The target is nucleoside 2-deoxyribosyltransferase.

Target sequence: MKIFIAGSMSFALEIIKTRKDLEDMGFEADYAPDTHDCFEKPHLKLNEDMDHCERTDIMKSCMDIQENCDAILLLNHPKDGTHGYIGSHSLIELGLAYYLKQKIFLLYPPPPKETARYWVEVMHMKPIILNGDISKIKERLKV

Starting minibinder: QSEIDQLEAEVRRLFRLVIMLLEELSDASRNASQGGASEEARRRAEAEKEQLRQQIARPSAQAREARQRLAQAAREEQQQ

Structure prediction before any mutation:
């Protein structure tokens, strides 16, 4: 079982730690190929740089990695005062996971319906909400 | 530019230190979960894990702080 780890590059350290935790559980895990560069070089804003994104073909590169996974784990940590933060790139990744019939895990509940326009779409995808405990993945990915 | 270069190097150093410590923690976690180990061996492995978690906390906070300073320094230079 291979898990794609998604989240804001603000959480790059959490993403990398989570990869290790998942590997210790016996899973394979991967994340966006530019995660390390995005953390180390925040001033270059690589995710917003069209030349960088085109040169690396970041959308296809990320989707190719995700396509080879069996599940997605979105690390929706609090960001900018929003609990359960889900960015626009993460929404695209959730949609792809849904289309590919991957299991969808959220670390925390999404933001309240009253404040998140995407709430219905995300909840329609029937994500499994871990409430901070990734060890629950082992119970849900048994085949 | 010299401040930005210094901050880039600091972020890179701290980030790579955290990655190395996370690898050590992963190794310790595997040792703690090995079957057949004596109770004393498991206690030592759990103590090593806890010590590594404590060792990771400070460099992690320092990496985040340095990253924030780098982003701020670059914004300030761009506004001048």
């Amino acid at each position: 079982m291979k898990i794609f780890i998604a989240g804001s590059m603000s959480f790059a350290l959490e993403i990398i730690k989570t990869r290790k935790d998942l590997e210790d559980m016996g899973f394979e895990a991967d994340y966006a190929p530019d995660t390390h560069d995005c953390f180390e070089k925040p001033h270059l804003k690589l995710n917003e740089d069209m030349d960088h994104c085109e040169r690396t073909d970041i959308m296809k590169s990320c989707m190719d990695i995700q396509e080879n996974c069996d599940a997605i784990l979105l690390l929706n940590h609090p960001k900018d005062g929003t609990h359960g933060y889900i960015g626009s790139h993460s929404l695209i990744e959730l949609g792809l996971a849904y289309y590919l019939k991957q299991k969808i895990f959220l670390l925390y509940p999404p933001p309240p319906k009253e404040t998140a326009r995407y709430w219905v779409e995300v909840m329609h995808m029937k994500p499994i909400i871990l409430n901070g405990d990734i060890s629950k993945i082992k119970e849900r990915l048994k085949v | 530019q010299s401040e930005i270069d210094q901050l880039e190097a600091e972020v890179r150093r701290l980030f790579r230190l955290v990655i190395m410590l996370l690898e050590e923690l992963s190794d310790a976690s595997r040792n703690a979960s090995q079957g057949g180990a004596s109770e004393e061996a498991r206690r030592r492995a759990e103590a090593e894990k806890e010590q590594l978690r404590q060792q990771i906390a400070r460099p992690s906070a320092q990496a985040r702080e340095a990253r924030q300073r780098l982003a701020q320094a670059a914004r300030e230079e761009q506004q001048q």

Every structure and every verdict on binding here comes from computation, not from measurement.

In trial 1, what do the binder mutations Arg12Met and Arg67Ser do?

Result: The modelled interface deteriorates sharply, and the starting design remains the template, the best design so far. No reliable bound arrangement emerges. Arg12 only grazes the target's Glu40, whereas Arg67, on the binder's second helix, hydrogen-bonds to the backbone of the target's Cys38 and Phe39 and rests against Phe39 and Pro42. Serine is probably too short to do the same, though neither mutation is tested alone.

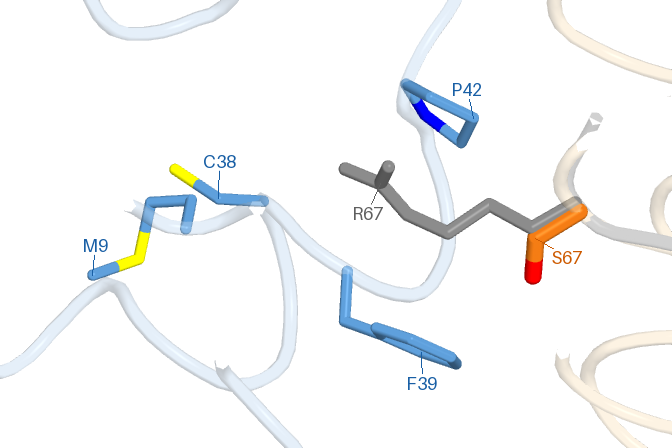
Arg67Ser, overlaid on the template's pose near the target's Cys38, Phe39 and Pro42, with the old side chain gray, the new one orange and target residues blue. These views use one predicted model apiece and draw its polar contacts as dashes; a bond that most other predictions lack is treated as absent in the text.

How does the binder fare in trial 2, with Phe15Leu and Arg64Gln?

Result: The pair is expected to hurt badly and is dropped, the binder's placement becoming uncertain. Phe15, on the first helix, nestles among the target's Leu13, Ile16, His36, Phe39 and Glu40, a patch that the smaller leucine may underfill. Arg64 lies against the target's Leu13 and forms a salt bridge with Glu14, which neutral glutamine cannot do.

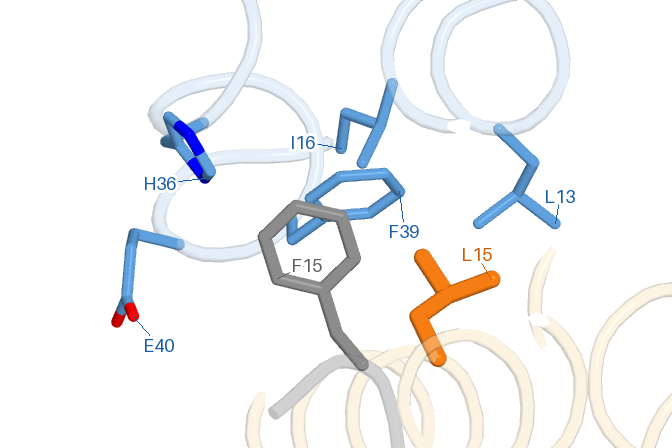
Phe15Leu among the target's Leu13, Ile16, His36, Phe39 and Glu40.

What follows from Glu23Trp and Arg67Met in trial 3?

Result: The modelled interface deteriorates severely, leaving no dependable complex, so the template stands. Tryptophan removes the charge that pairs the binder's Glu23 with the target's Lys20. Methionine keeps much of Arg67's length, but its side chain cannot donate hydrogen bonds to the target's backbone. Either loss could be responsible.

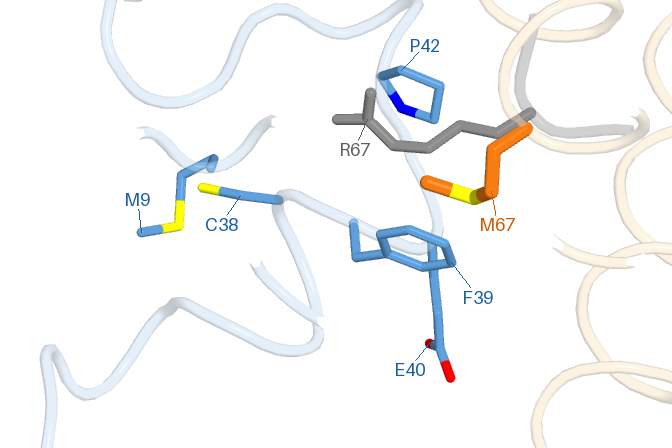
Arg67Met, overlaid on the template's pose beside the target's Cys38, Phe39, Glu40 and Pro42.

Trial 4 makes a single mutation, Arg53Glu. What is its effect?

Result: The modelled interface improves, and this variant becomes the template. Neither arginine nor glutamate at this second-helix position touches the target consistently, so direct contacts do not explain the gain. A longer-range effect of reversing the charge is possible.

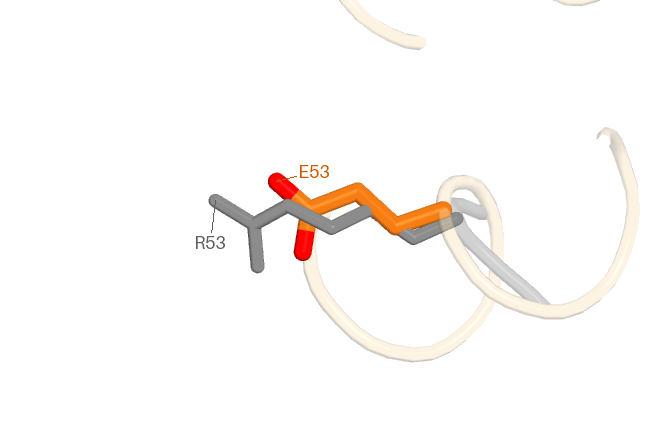
Arg53Glu, with no target residue close enough to be drawn.

What happens when trial 5 combines Arg16Asn, Ile19Met and Arg30Lys on the first helix?

Result: These are expected to hurt, and none is kept. The binder's Arg16 and Arg30 form salt bridges with the target's Glu40 and Asp24 respectively, while Asn16 and Lys30 merely brush those partners. Met19 sits against the target's Ile16, just as Ile19 does. The lost charge pairs are a plausible cause.

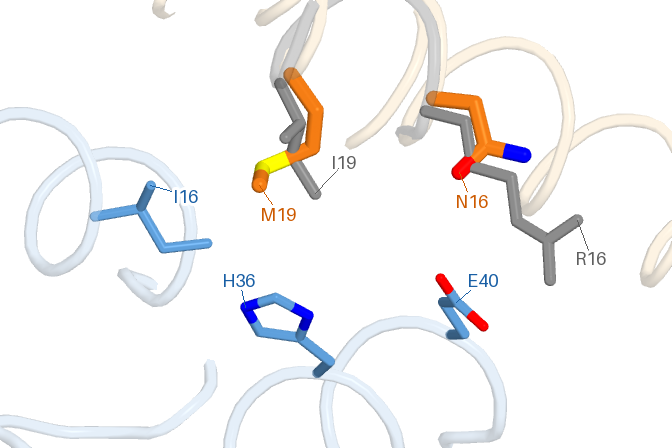
Ile19Met and Arg16Asn near the target's Ile16, His36 and Glu40.

How do Ile4Thr, Ser26Ala and Leu70Phe play out in trial 6?

Result: The modelled interface deteriorates, leaving the template unchanged. Position 4 has no lasting contact before or after. Ala26 gives up serine's hydrogen bond to the target's Asp24 and its packing against Lys20. Phe70 keeps leucine's contacts with the target's Pro42 and His43 and also reaches Leu46.

Elsewhere, the binder's Glu8 and Val11 shift their packing from His43 and Glu40 to Pro42, Arg12 gains a hydrogen bond to the Glu40 backbone, and Phe15 loses touch with the target's Ile16. The larger ring may nudge the binder out of position.

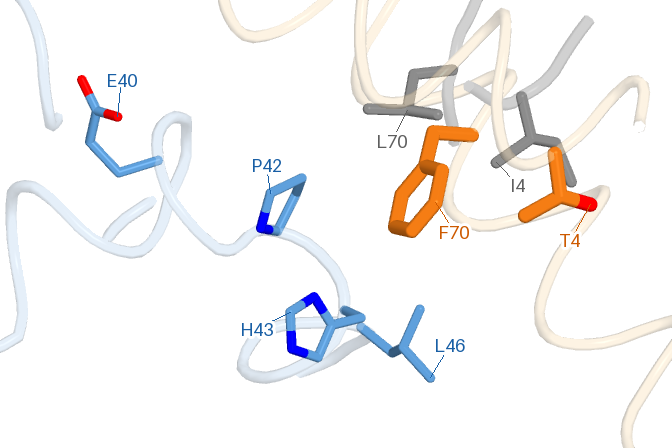
Leu70Phe and Ile4Thr with the target's Glu40, Pro42, His43 and Leu46.

Where do Ile4Val, Ala63Gly and Ala71Leu take the design in trial 7?

Result: A large deterioration of the modelled interface rules them out, and no trustworthy placement is found. The binder's Ile4 has no regular partner, but Ala63 touches the target's Phe39 and Ala71 touches Pro42. Glycine removes a contacting methyl group and tends to loosen helices, while leucine may crowd a space that suits alanine.

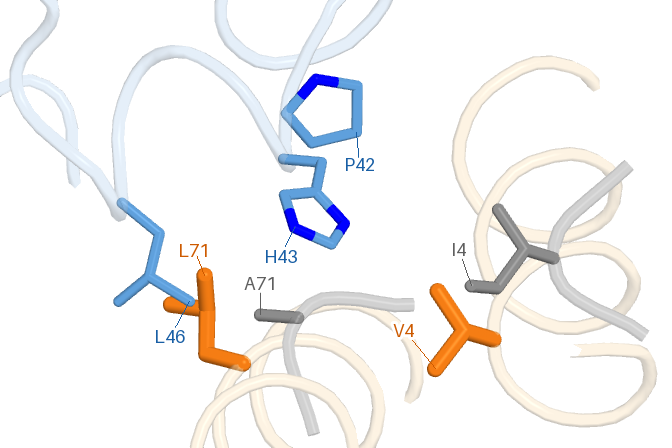
Ala71Leu and Ile4Val with the target's Pro42, His43 and Leu46.

What comes of Asp5Glu, Leu22Met and Gln51Ser in trial 8?

Result: Together they are expected to help, and all three enter the template. Binder positions 5 and 51 make no persistent contact in either form. Met22 keeps leucine's packing against the target's Lys17 and Lys20 and extends to Leu13, although the binder's Val18 loses its own contact with Leu13. Flexible methionine may suit the hydrocarbon stems of those lysines, but its share of the gain is not isolated.

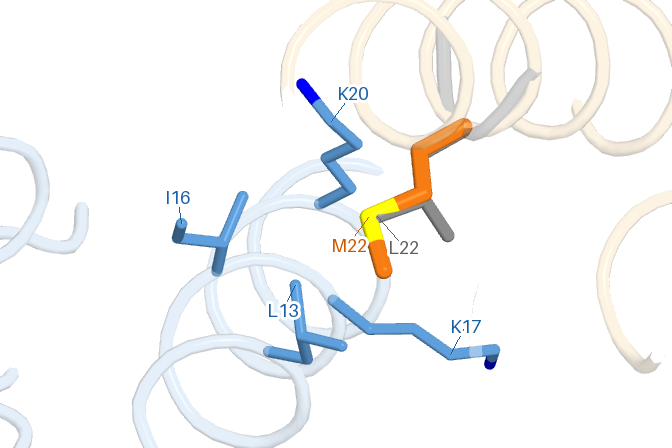
Leu22Met beside the target's Leu13, Ile16, Lys17 and Lys20.

In trial 9, what is the effect of Phe15Trp and Leu70Tyr?

Result: The modelled interface deteriorates greatly, with no clear docking position, and both are discarded. Tryptophan may be too bulky for Phe15's place between the target's Leu13, Ile16, His36 and Phe39. Tyrosine likewise brings a larger, more polar group to where Leu70 meets the target's Pro42 and His43.

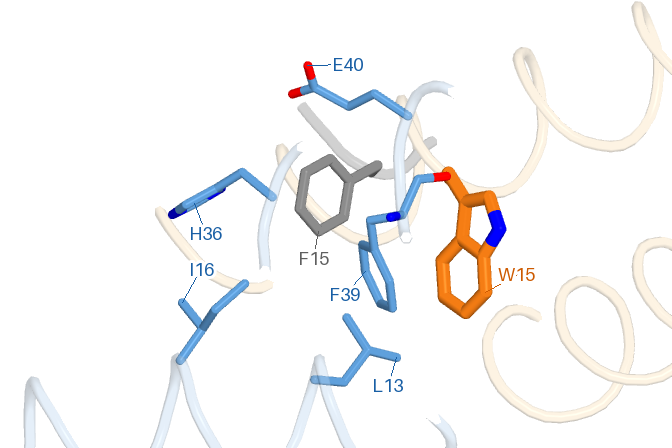
Phe15Trp among the target's Leu13, Ile16, His36, Phe39 and Glu40.

Trial 10 pairs Ser2Thr with Ile19Leu. How does the design respond?

Result: The modelled interface improves, making this the new template. Binder position 2, in the loop at the start of the chain, forms no stable contact either way, and Leu19 meets the target's Ile16 as isoleucine does. Leucine may fit better or favor the helix, but the unchanged contacts leave the reason open.

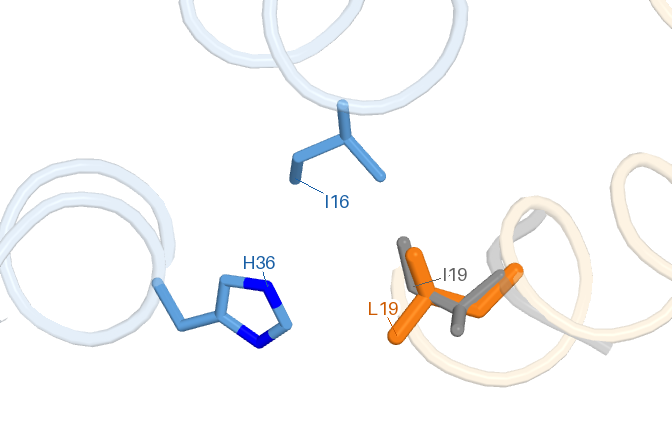
Ile19Leu near the target's Ile16 and His36.

What do Glu8Thr, Leu19Arg and Ala74Thr bring in trial 11?

Result: They are expected to hurt greatly and are not adopted, and the binding position is left unresolved. The binder's Glu8 hydrogen-bonds to the target's His43, and both it and Ala74 rest against that histidine. Threonine may be too short at position 8 and too bulky at 74. Arg19 also puts a charge where leucine meets the target's nonpolar Ile16.

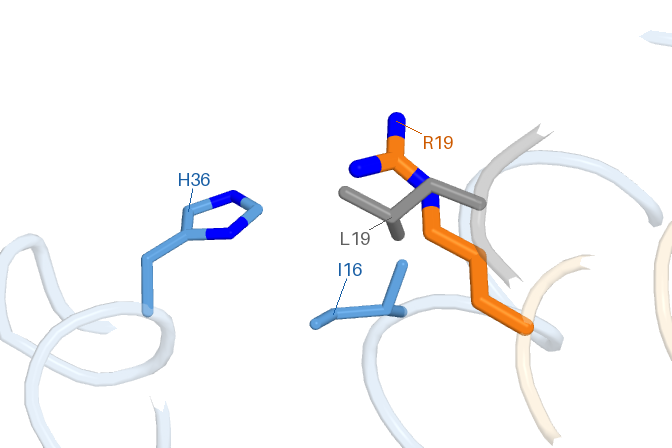
Leu19Arg near the target's Ile16 and His36.

How does trial 12 turn out, with Arg16Thr, Glu23Asp and Arg67Met?

Result: The template stays, because the modelled interface deteriorates steeply and no convincing complex forms. In this template the binder's Arg16 only skims the target's Glu40, and aspartate preserves the negative charge facing the target's Lys20. Suspicion therefore falls mainly on losing Arg67's hydrogen bonds to the target's backbone, as in trials 1 and 3.

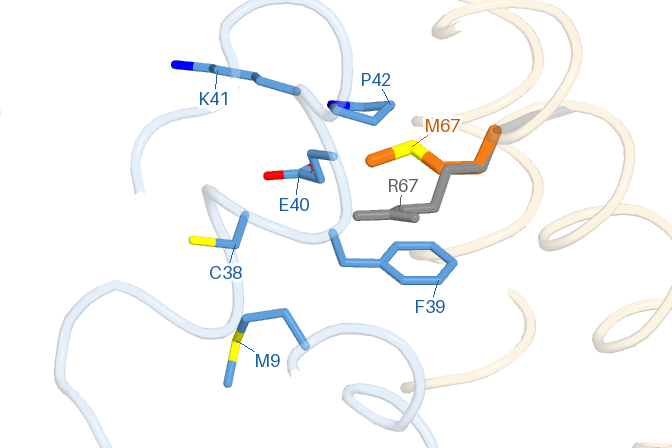
Arg67Met, overlaid on the template's pose near the target's Cys38, Phe39, Glu40, Lys41 and Pro42.

What happens with Phe15Tyr, Arg67Gln and Ala71Leu in trial 13?

Result: This set is expected to hurt severely and is set aside, with no secure pose to inspect. Tyrosine adds a hydroxyl to Phe15's largely nonpolar surroundings. Glutamine can donate hydrogen bonds, but may not reach the target's Cys38 and Phe39 as Arg67 does. Leu71 again adds bulk beside the target's Pro42.

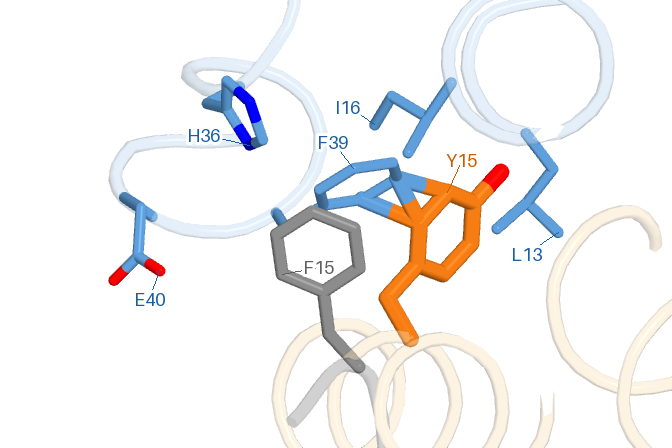
Phe15Tyr among the target's Leu13, Ile16, His36, Phe39 and Glu40.

Trial 14 introduces Leu19Val, Ser60Asp and Leu70Phe. What follows?

Result: The modelled interface deteriorates drastically, the binder finds no well-defined position, and the template is retained. Valine may fall short of the target's Ile16, which Leu19 reaches. Aspartate places a charge where Ser60 lightly touches the target's Leu13, and Phe70 enlarges the side chain against the target's Pro42 and His43. Their separate effects are unknown.

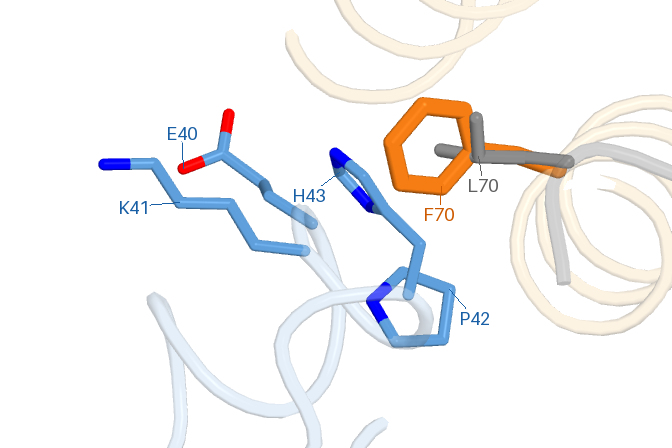
Leu70Phe, overlaid on the template's pose beside the target's Glu40, Lys41, Pro42 and His43.

What is the outcome of Glu8Lys, Ser26Ala and Ser60Glu in trial 15?

Result: They are expected to do considerable harm and are rejected, no credible bound structure being found. Lysine reverses the charge of the binder's partner for His43, and alanine removes Ser26's hydrogen bond to the target's Asp24. Glu60 sits near the target's Leu13, where its charge may also be repelled by the neighboring Glu14.

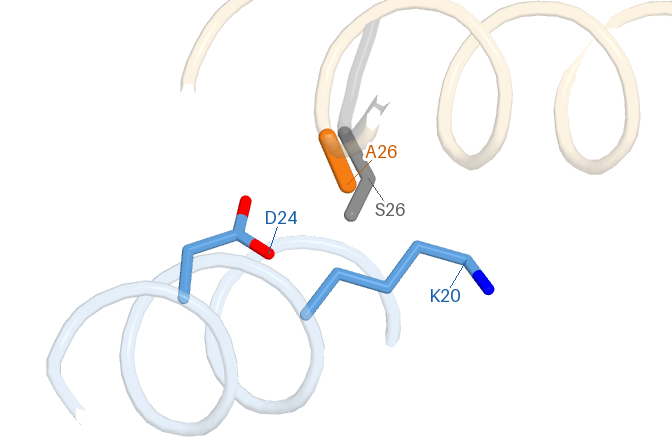
Ser26Ala, overlaid on the template's pose near the target's Lys20 and Asp24.

In trial 16, how do Glu23Asp, Leu25Ala and Ala71Val affect the design?

Result: The modelled interface improves, and the template takes all three. Asp23 keeps the salt bridge to the target's Lys20, and Val71 keeps alanine's contact with Pro42. Ala25 gives up leucine's faint contact with the target's Lys17, which now forms a salt bridge with the binder's Glu53. Trimming position 25 may make room for that pairing. The gain comes despite Glu53 lying near the target's like-charged Asp21 and Met22 losing contact with Leu13.

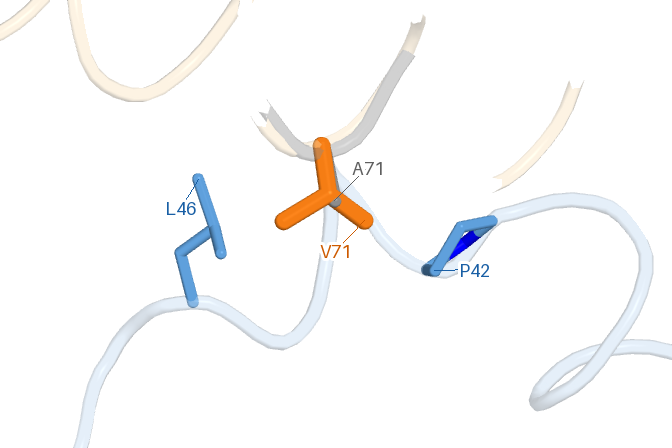
Ala71Val beside the target's Pro42 and Leu46.

What do Ile4Val, Ser33Gln and Ser60Ala do in trial 17?

Result: The combination is expected to help and is carried forward. Ser33 has no consistent partner, but the longer Gln33 hydrogen-bonds to the backbone of the target's Asp24. Val4 and Ala60 only graze the target's His43 and Leu13, like the residues they replace. The new bond is the likeliest contributor, though it is not tested separately.

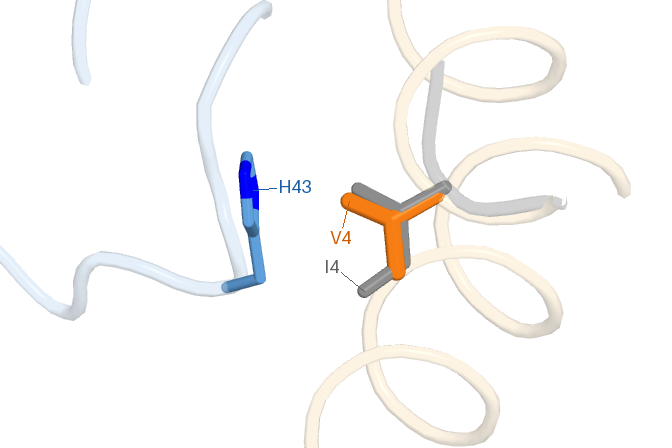
Ile4Val near the target's His43.

The best design overall is the one from trial 17, whose modelled interface is confidently placed and far better than the starting one.

Its sequence: QTEVEQLEAEVRRLFRLVLMLMDEASDASRNAQQGGASEEARRRAEAEKESLEQQIARPAAQAREARQRLVQAAREEQQQ

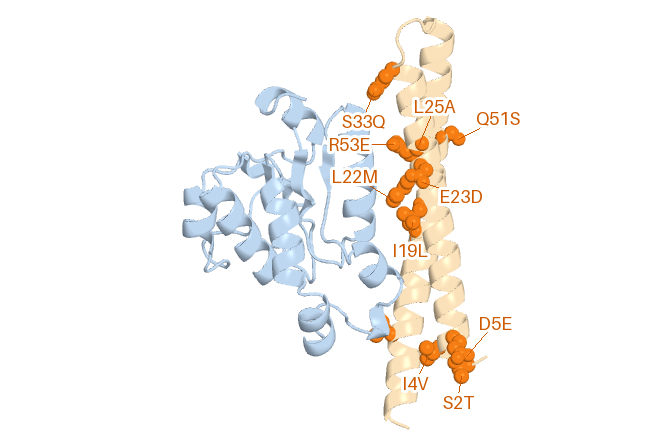
The whole final complex, with the target pale blue, the binder pale orange and side chains that differ from the start as orange spheres.

What does this target want from a binder?

The predictions favor a phenylalanine at binder position 15, set among the target's Leu13, Ile16, His36, Phe39 and Glu40, and an arginine at 67 bonding to the backbone of Cys38 and Phe39. Around these they favor modestly sized nonpolar side chains: Leu19 against the target's Ile16, Met22 along Lys17 and Lys20, Ala63 on Phe39, and Leu70, Val71 and Ala74 over Pro42 and His43.

The favored polar groups complement the target. The binder's Asp23 and Glu53 pair with Lys20 and Lys17, Arg64 pairs with Glu14, Glu8 hydrogen-bonds to His43, and Ser26 and Gln33 hydrogen-bond to Asp24.

The predictions argue against replacing Phe15 or Arg67, placing aromatic rings at 70 or leucine at 71, putting a charge at 19 or an acid at 60, and removing the hydrogen bonds at 8 and 26. Each of these warnings comes from mutations made in combination, so it describes a pattern rather than an isolated effect.